Interviewer: The target is the regulatory protein TetR from Actinomycetes: MTGGRRRSESSRLAILDAARDLLLERGYERLTIDAIAARAGVGKQTIYRWWGSKGAVVADAALEGGLAPPLVAPPDTGDIEADLRAWLRDWTSRLASGVGTSLILALTAATAEDHAVADVLYERFTAPHEQLLRDRLELARVAGQLGPQAPVPTIAGVLIGSLLYRVLSRQEPPTADDADLVVRVVLGGAGG

The starting minibinder is: MTRRERLAEEQLAIGDGLARLYALLDGGPYDPELADEFAVMYAALIRPDLGRYVREVAEERRRR

Designer: All structures and binding effects here are computed rather than measured.

Interviewer: Does p.Ile14Arg/p.Leu18Phe/p.Leu45Met improve the binder's affinity?

Designer: No, predicted affinity drops sharply. In the starting binder, Ile14 and Leu18 on helix 1 cover the target's Thr154, Gly157, Val158 and Gly161, while Leu45 on helix 2 meets target Thr108. Larger side chains may not fit, but the variant cannot be placed reliably, and no single substitution can be blamed.

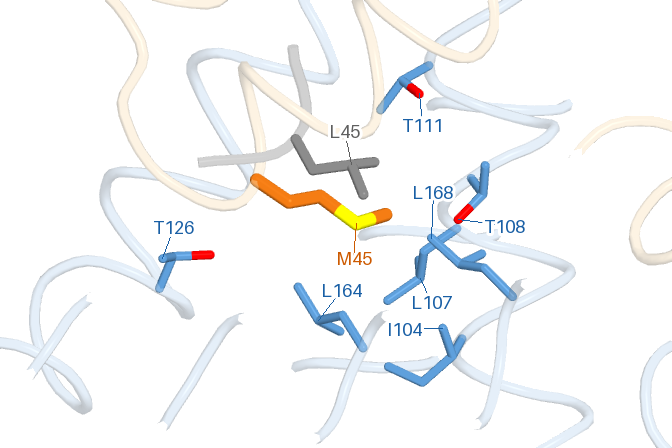
The substitution p.Leu45Met, old side chain gray and new orange, with target residues including Thr108, Leu164 and Leu168 in blue. Each close-up shows one of several predicted models, with close polar atoms joined by dashes; only those that persist from model to model count as bonds in the text.

Interviewer: Does the p.Leu34Arg/p.Arg64Gln variant lose affinity?

Designer: No, it gains a great deal of predicted affinity and becomes the incumbent. Leu34 on helix 2 has no lasting contact, whereas the longer, polar arginine hydrogen-bonds to target Tyr165. The binder's last residue makes no stable contact as arginine or glutamine, so Arg34 is the likelier contributor, though it is never tested alone.

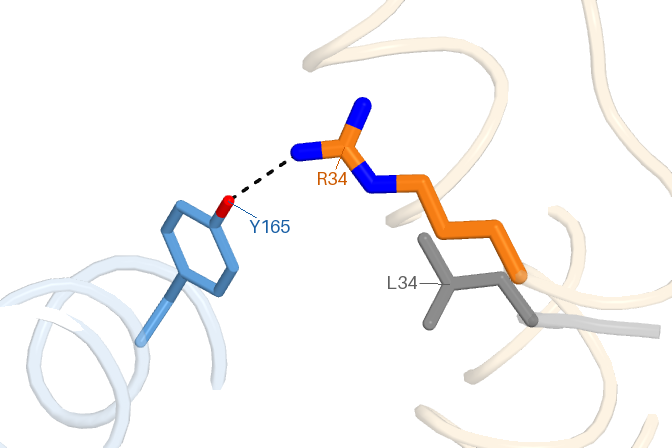
The substitution p.Leu34Arg with target Tyr165.

Interviewer: How would p.Leu45Ala change the interaction?

Designer: It is predicted to weaken it greatly. The binder's Leu45 rests against target Thr108, and with alanine no dependable binding arrangement emerges. In this background, the leucine's nonpolar bulk appears to help seat helix 2.

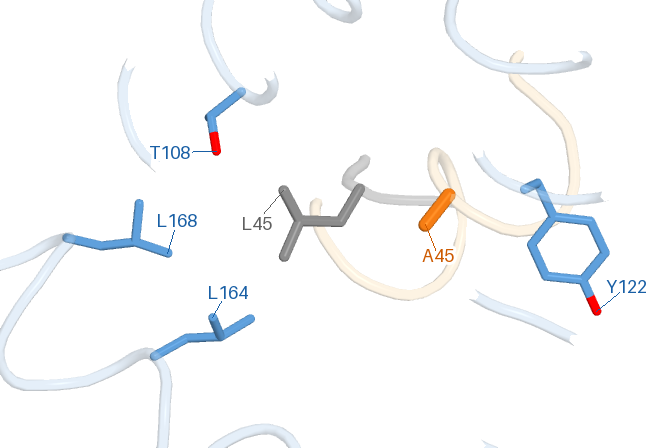
The substitution p.Leu45Ala with target Thr108, Tyr122, Leu164 and Leu168.

Interviewer: Is p.Phe38Trp/p.Met41Phe a favourable change?

Designer: No, it is computed to be very unfavourable. On helix 2, Phe38 lies against target Tyr165 and Met41 against target Leu168. Both replacements stay hydrophobic but add bulk, so crowding is plausible, although the modelled complex is too uncertain to show it.

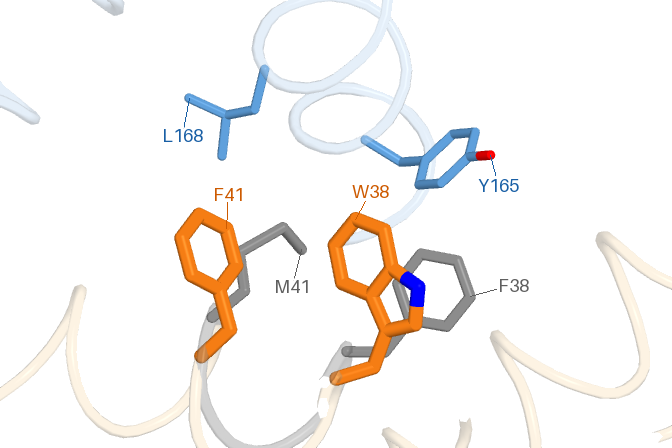
The substitutions p.Phe38Trp/p.Met41Phe with target Tyr165 and Leu168.

Interviewer: Is p.Ala13Glu/p.Ile14Val/p.Leu45Ala neutral for binding?

Designer: No, it is predicted to be highly detrimental. Glu13 hydrogen-bonds to target Thr154, which alanine only grazes, and Val14 keeps target Gly157 while adding Val158. Ala45, however, exchanges packing against target Thr108 for a glancing contact with Thr111. That shortening is harmful alone in this incumbent and may outweigh the new contacts.

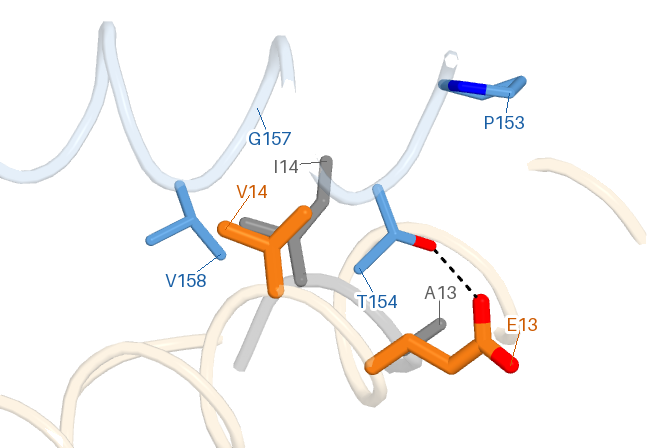
The substitutions p.Ala13Glu/p.Ile14Val with target Pro153, Thr154, Gly157 and Val158.

Interviewer: Does p.Ile14Arg alone improve affinity?

Designer: No, computed affinity falls steeply, with no trustworthy placement. The binder's Ile14 sits over target Gly157. Glycine lets another helix approach closely, which probably leaves a long, charged arginine short of room and water.

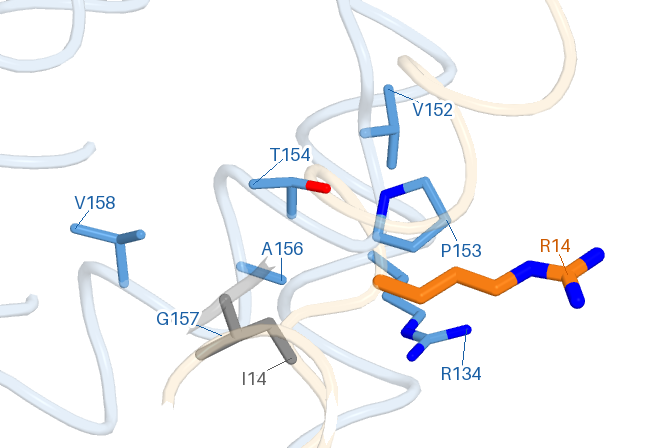
The p.Ile14Arg variant laid onto the incumbent's pose, with target Thr154, Gly157 and Val158.

Interviewer: Does p.Glu10Ala/p.Tyr22Lys/p.Arg34Met lose affinity?

Designer: Yes, the predicted loss is large. In the incumbent, Glu10 forms a salt bridge with target Arg134, Tyr22 hydrogen-bonds to the target's Ser162 backbone and leans on its Tyr165, and Arg34 bonds to that same tyrosine. The variant replaces all these groups, but its position is unresolved and their shares cannot be separated.

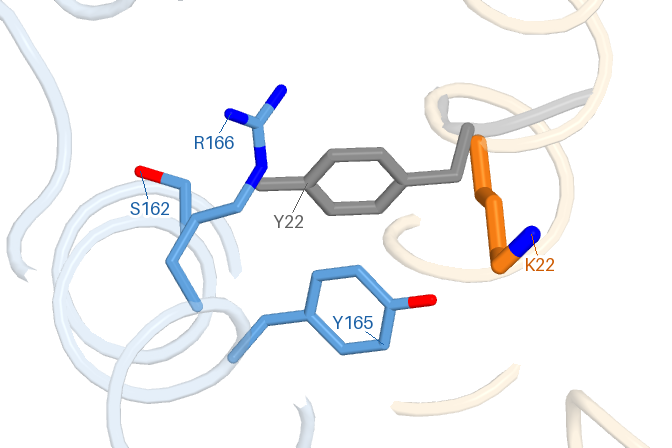
The substitution p.Tyr22Lys laid onto the incumbent's pose, with target Ser162, Tyr165 and Arg166.

Interviewer: How would p.Glu10Tyr/p.Phe38Met affect the interaction?

Designer: The expected effect is a severe weakening. Tyrosine lacks the charge that pairs binder Glu10 with target Arg134, and methionine lacks the ring that binder Phe38 sets against target Tyr165. Either could matter, and there is no credible structure to decide between them.

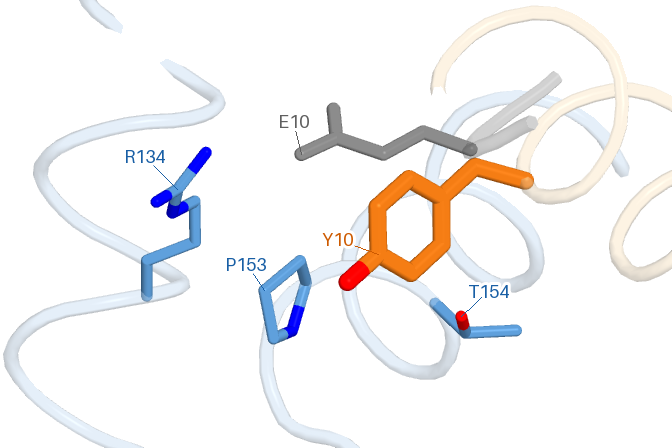
The substitution p.Glu10Tyr with target Arg134, Pro153 and Thr154.

Interviewer: Does p.Glu10Tyr/p.Pro48Trp favour binding?

Designer: No, the prediction is strongly unfavourable and gives no clear binding mode. The acid facing target Arg134 is again missing, and compact Pro48, which meets target His115 from the start of binder helix 3, becomes a bulky tryptophan. Its separate cost is unknown.

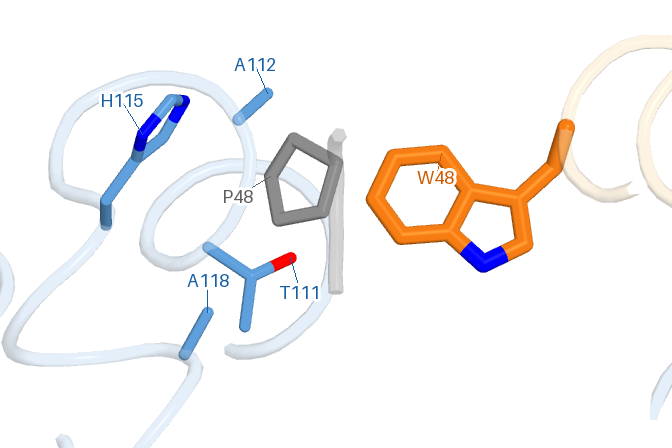
The substitution p.Pro48Trp laid onto the incumbent's pose, with target Thr111, Ala112, His115 and Ala118.

Interviewer: Is p.Leu24Met/p.Pro48Ala a neutral change?

Designer: No, it is very detrimental to modelled binding. Binder position 24 loses its faint contact with target Val185, and position 48 leaves target His115. The binder shifts, breaking its Glu10 salt bridge and Arg34 hydrogen bond. Proline's rigidity may help hold the arrangement, though the pair does not isolate that.

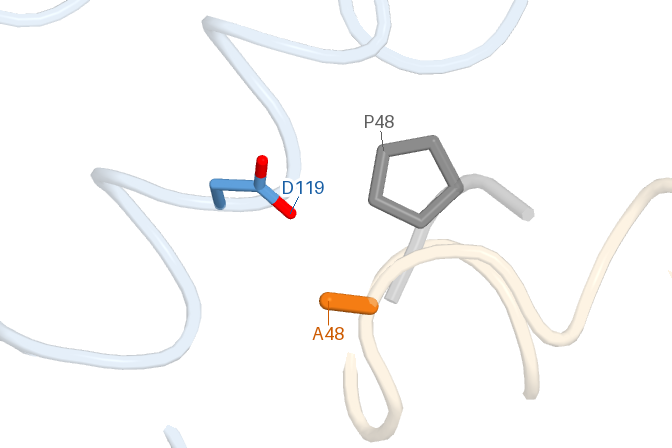
The substitution p.Pro48Ala, with the incumbent laid onto the new pose, beside target Asp119.

Interviewer: Does p.Leu18Ile raise affinity?

Designer: No, predicted affinity drops a long way. Isoleucine keeps leucine's contacts with target Val158 and Gly161 and adds Tyr165, but the binder moves, and its Glu10 and Arg34 lose their polar partners. Branching nearer the backbone probably changes how helix 1 settles, even at identical size.

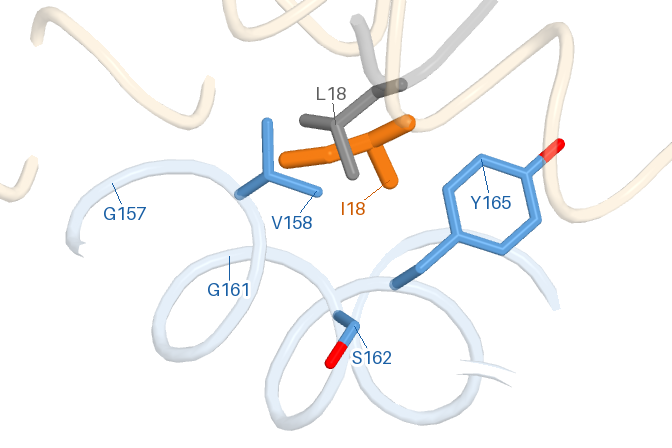
The substitution p.Leu18Ile with target Val158, Gly161 and Tyr165.

Interviewer: Does p.Gly17Arg/p.Arg34Ser/p.Phe38Leu cost affinity?

Designer: Yes, much predicted affinity is lost. The binder's Gly17 skims target Val158, where arginine may be too large. Ser34 is probably too short to bond with target Tyr165, and Leu38 offers it no aromatic ring. These remain inferences, since the variant finds no convincing fit.

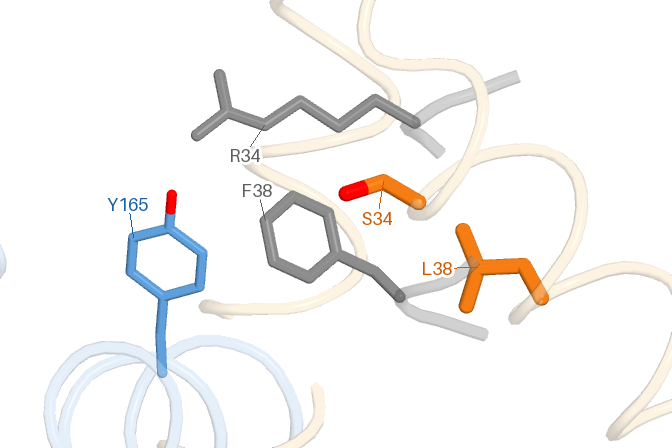
The substitutions p.Arg34Ser/p.Phe38Leu laid onto the incumbent's pose, with target Tyr165.

Interviewer: What would p.Leu24Glu do to the interaction?

Designer: It is predicted to strengthen it, and this variant becomes the incumbent. Near the end of helix 1, Leu24 only brushes target Val185, whereas glutamate packs against it, perhaps using its methylene groups while its charge stays in water. Elsewhere, binder Met41 gains target Tyr165, and binder Leu45 leaves target Thr108.

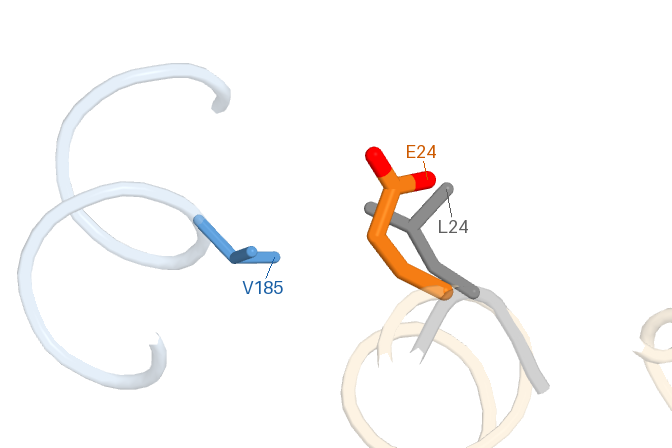
The substitution p.Leu24Glu with target Val185.

Interviewer: Is p.Leu18Trp/p.Glu24Phe/p.Phe38Val favourable?

Designer: No, it is computed to be far worse, with no reliable orientation. The binder's Leu18 fits against target Val158, Gly161 and Ser162, probably too tightly to allow tryptophan. Phe24 replaces the glutamate at target Val185, and Val38 removes a ring from beside target Tyr165. Any of them could contribute.

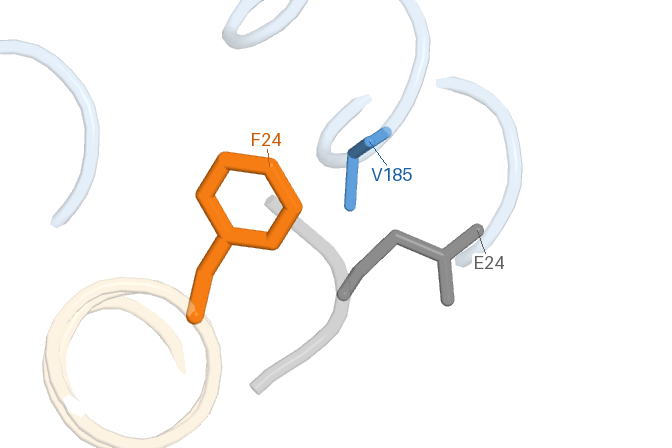
The substitution p.Glu24Phe laid onto the incumbent's pose, with target Val185.

Interviewer: Is p.Ile14Leu/p.Ala44Asn neutral as far as binding goes?

Designer: No, predicted binding suffers badly. Leu14 retains isoleucine's contacts with target Gly157 and Val158, and Asn44 on helix 2 grazes target Thr111 where alanine has no regular partner. Binder Tyr42 trades target Gly157 and Ile160 for Leu164 and a hydrogen bond to the Gly161 backbone. These contacts do not explain so large a loss.

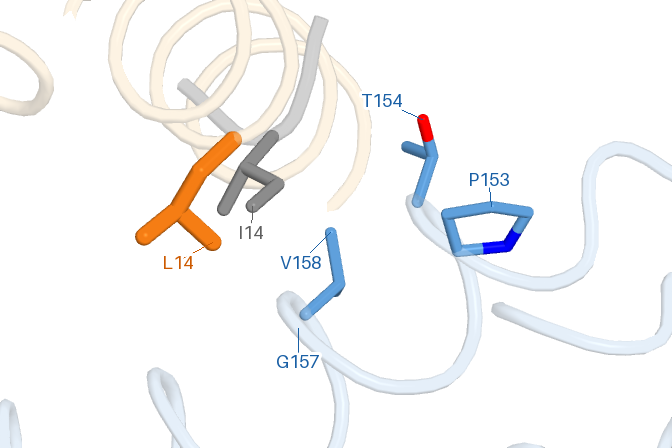
The substitution p.Ile14Leu with target Pro153, Thr154, Gly157 and Val158.

Interviewer: Does p.Leu21Tyr improve affinity?

Designer: No, modelled affinity drops heavily. Leu21 on helix 1 nestles against target Val182 and Val185. Tyrosine keeps the first, loses the second, reaches target Ser162 and Leu181, and hydrogen-bonds to the target's Asp178 backbone. Meanwhile, binder Arg34 loses its bond to target Tyr165 and binder Met41 leaves target Leu168, suggesting that the ring is accommodated at helix 2's expense.

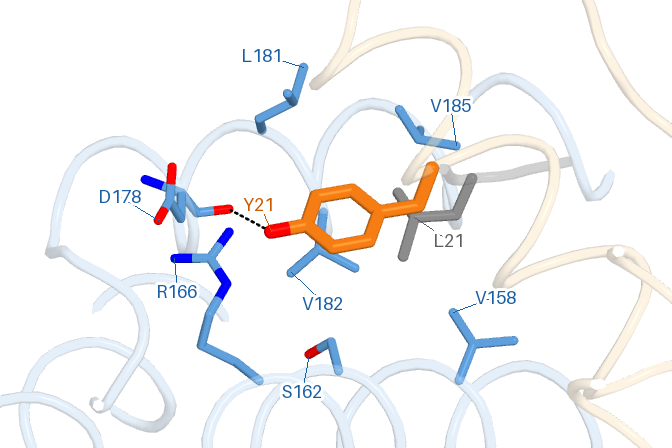
The substitution p.Leu21Tyr with target Ser162, Asp178, Leu181, Val182 and Val185.

Interviewer: Does p.Leu7Lys/p.Arg20His/p.Leu45Ala lose affinity?

Designer: No, it gains predicted affinity and becomes the incumbent. On helix 1, Lys7 hydrogen-bonds to target Tyr122 where leucine has no stable contact, and position 20 stays unengaged. Ala45 only skims target Thr111, Leu164 and Leu168, whereas Leu45 packs against both leucines. Alanine's earlier penalty thus seems to depend on context. Lys7 may compensate, or Leu45 may matter less once Glu24 is present, but no variant separates these possibilities.

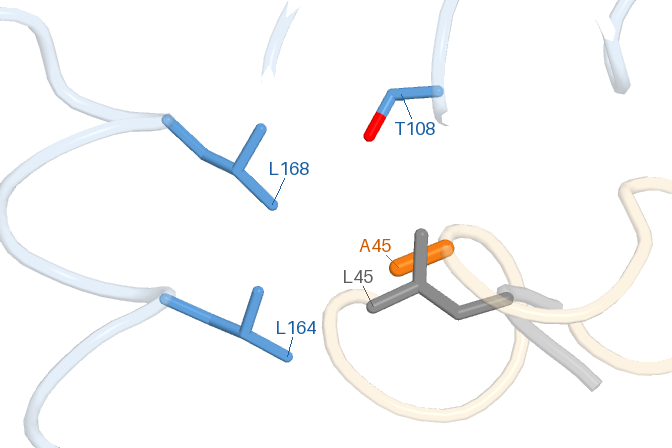
The substitution p.Leu45Ala with target Thr108, Leu164 and Leu168.

Interviewer: How would p.Arg47Asn change the interaction?

Designer: It is expected to change little, so the incumbent stays. Arg47, in a binder loop, contacts target His115 and forms a salt bridge with target Asp119, while asparagine rests on target Ala118 instead. That salt bridge seems dispensable, perhaps because water competes for its charges.

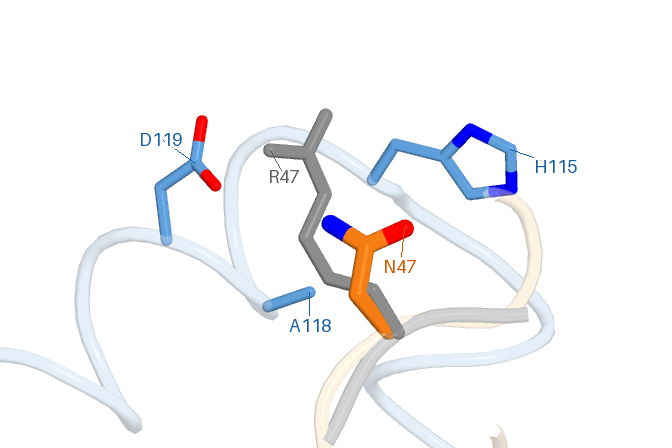
The substitution p.Arg47Asn with target His115, Ala118 and Asp119.

Interviewer: Which design is best overall?

Designer: The one carrying p.Leu7Lys/p.Arg20His/p.Leu24Glu/p.Leu34Arg/p.Leu45Ala/p.Arg64Gln, which has a confidently modelled interface and far better predicted binding than the start: MTRRERKAEEQLAIGDGLAHLYAELDGGPYDPERADEFAVMYAAAIRPDLGRYVREVAEERRRQ

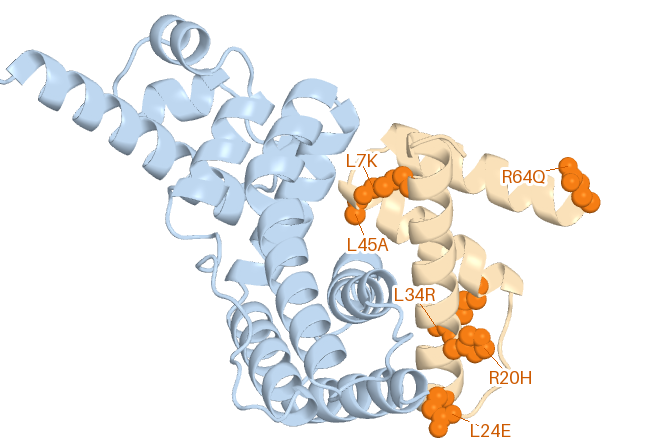
The final complex, target pale blue and binder pale orange, with side chains that differ from the start as orange spheres.

Interviewer: What does this target want from a binder?

Designer: The predictions favour closely fitted aliphatic side chains on helix 1: Ile14 over target Gly157, Leu18 over target Val158 and Gly161, and Leu21 against target Val182 and Val185. They favour surrounding target Tyr165 with the binder's aromatic Tyr22 and Phe38, flexible Met41 and hydrogen-bonding Arg34, while binder Tyr42 covers the target's glycine patch.

Around that core, they favour polar side chains: Lys7 for target Tyr122, Glu10 for target Arg134, and Glu24 beside target Val185. Binder Pro48 appears worth keeping, position 47 accepts arginine or asparagine, and alanine at 45 is tolerated only in the final combination. They disfavour arginine at 14, extra bulk in the core, altered branching at 18, and new contacts gained at the cost of those made by Glu10 and Arg34.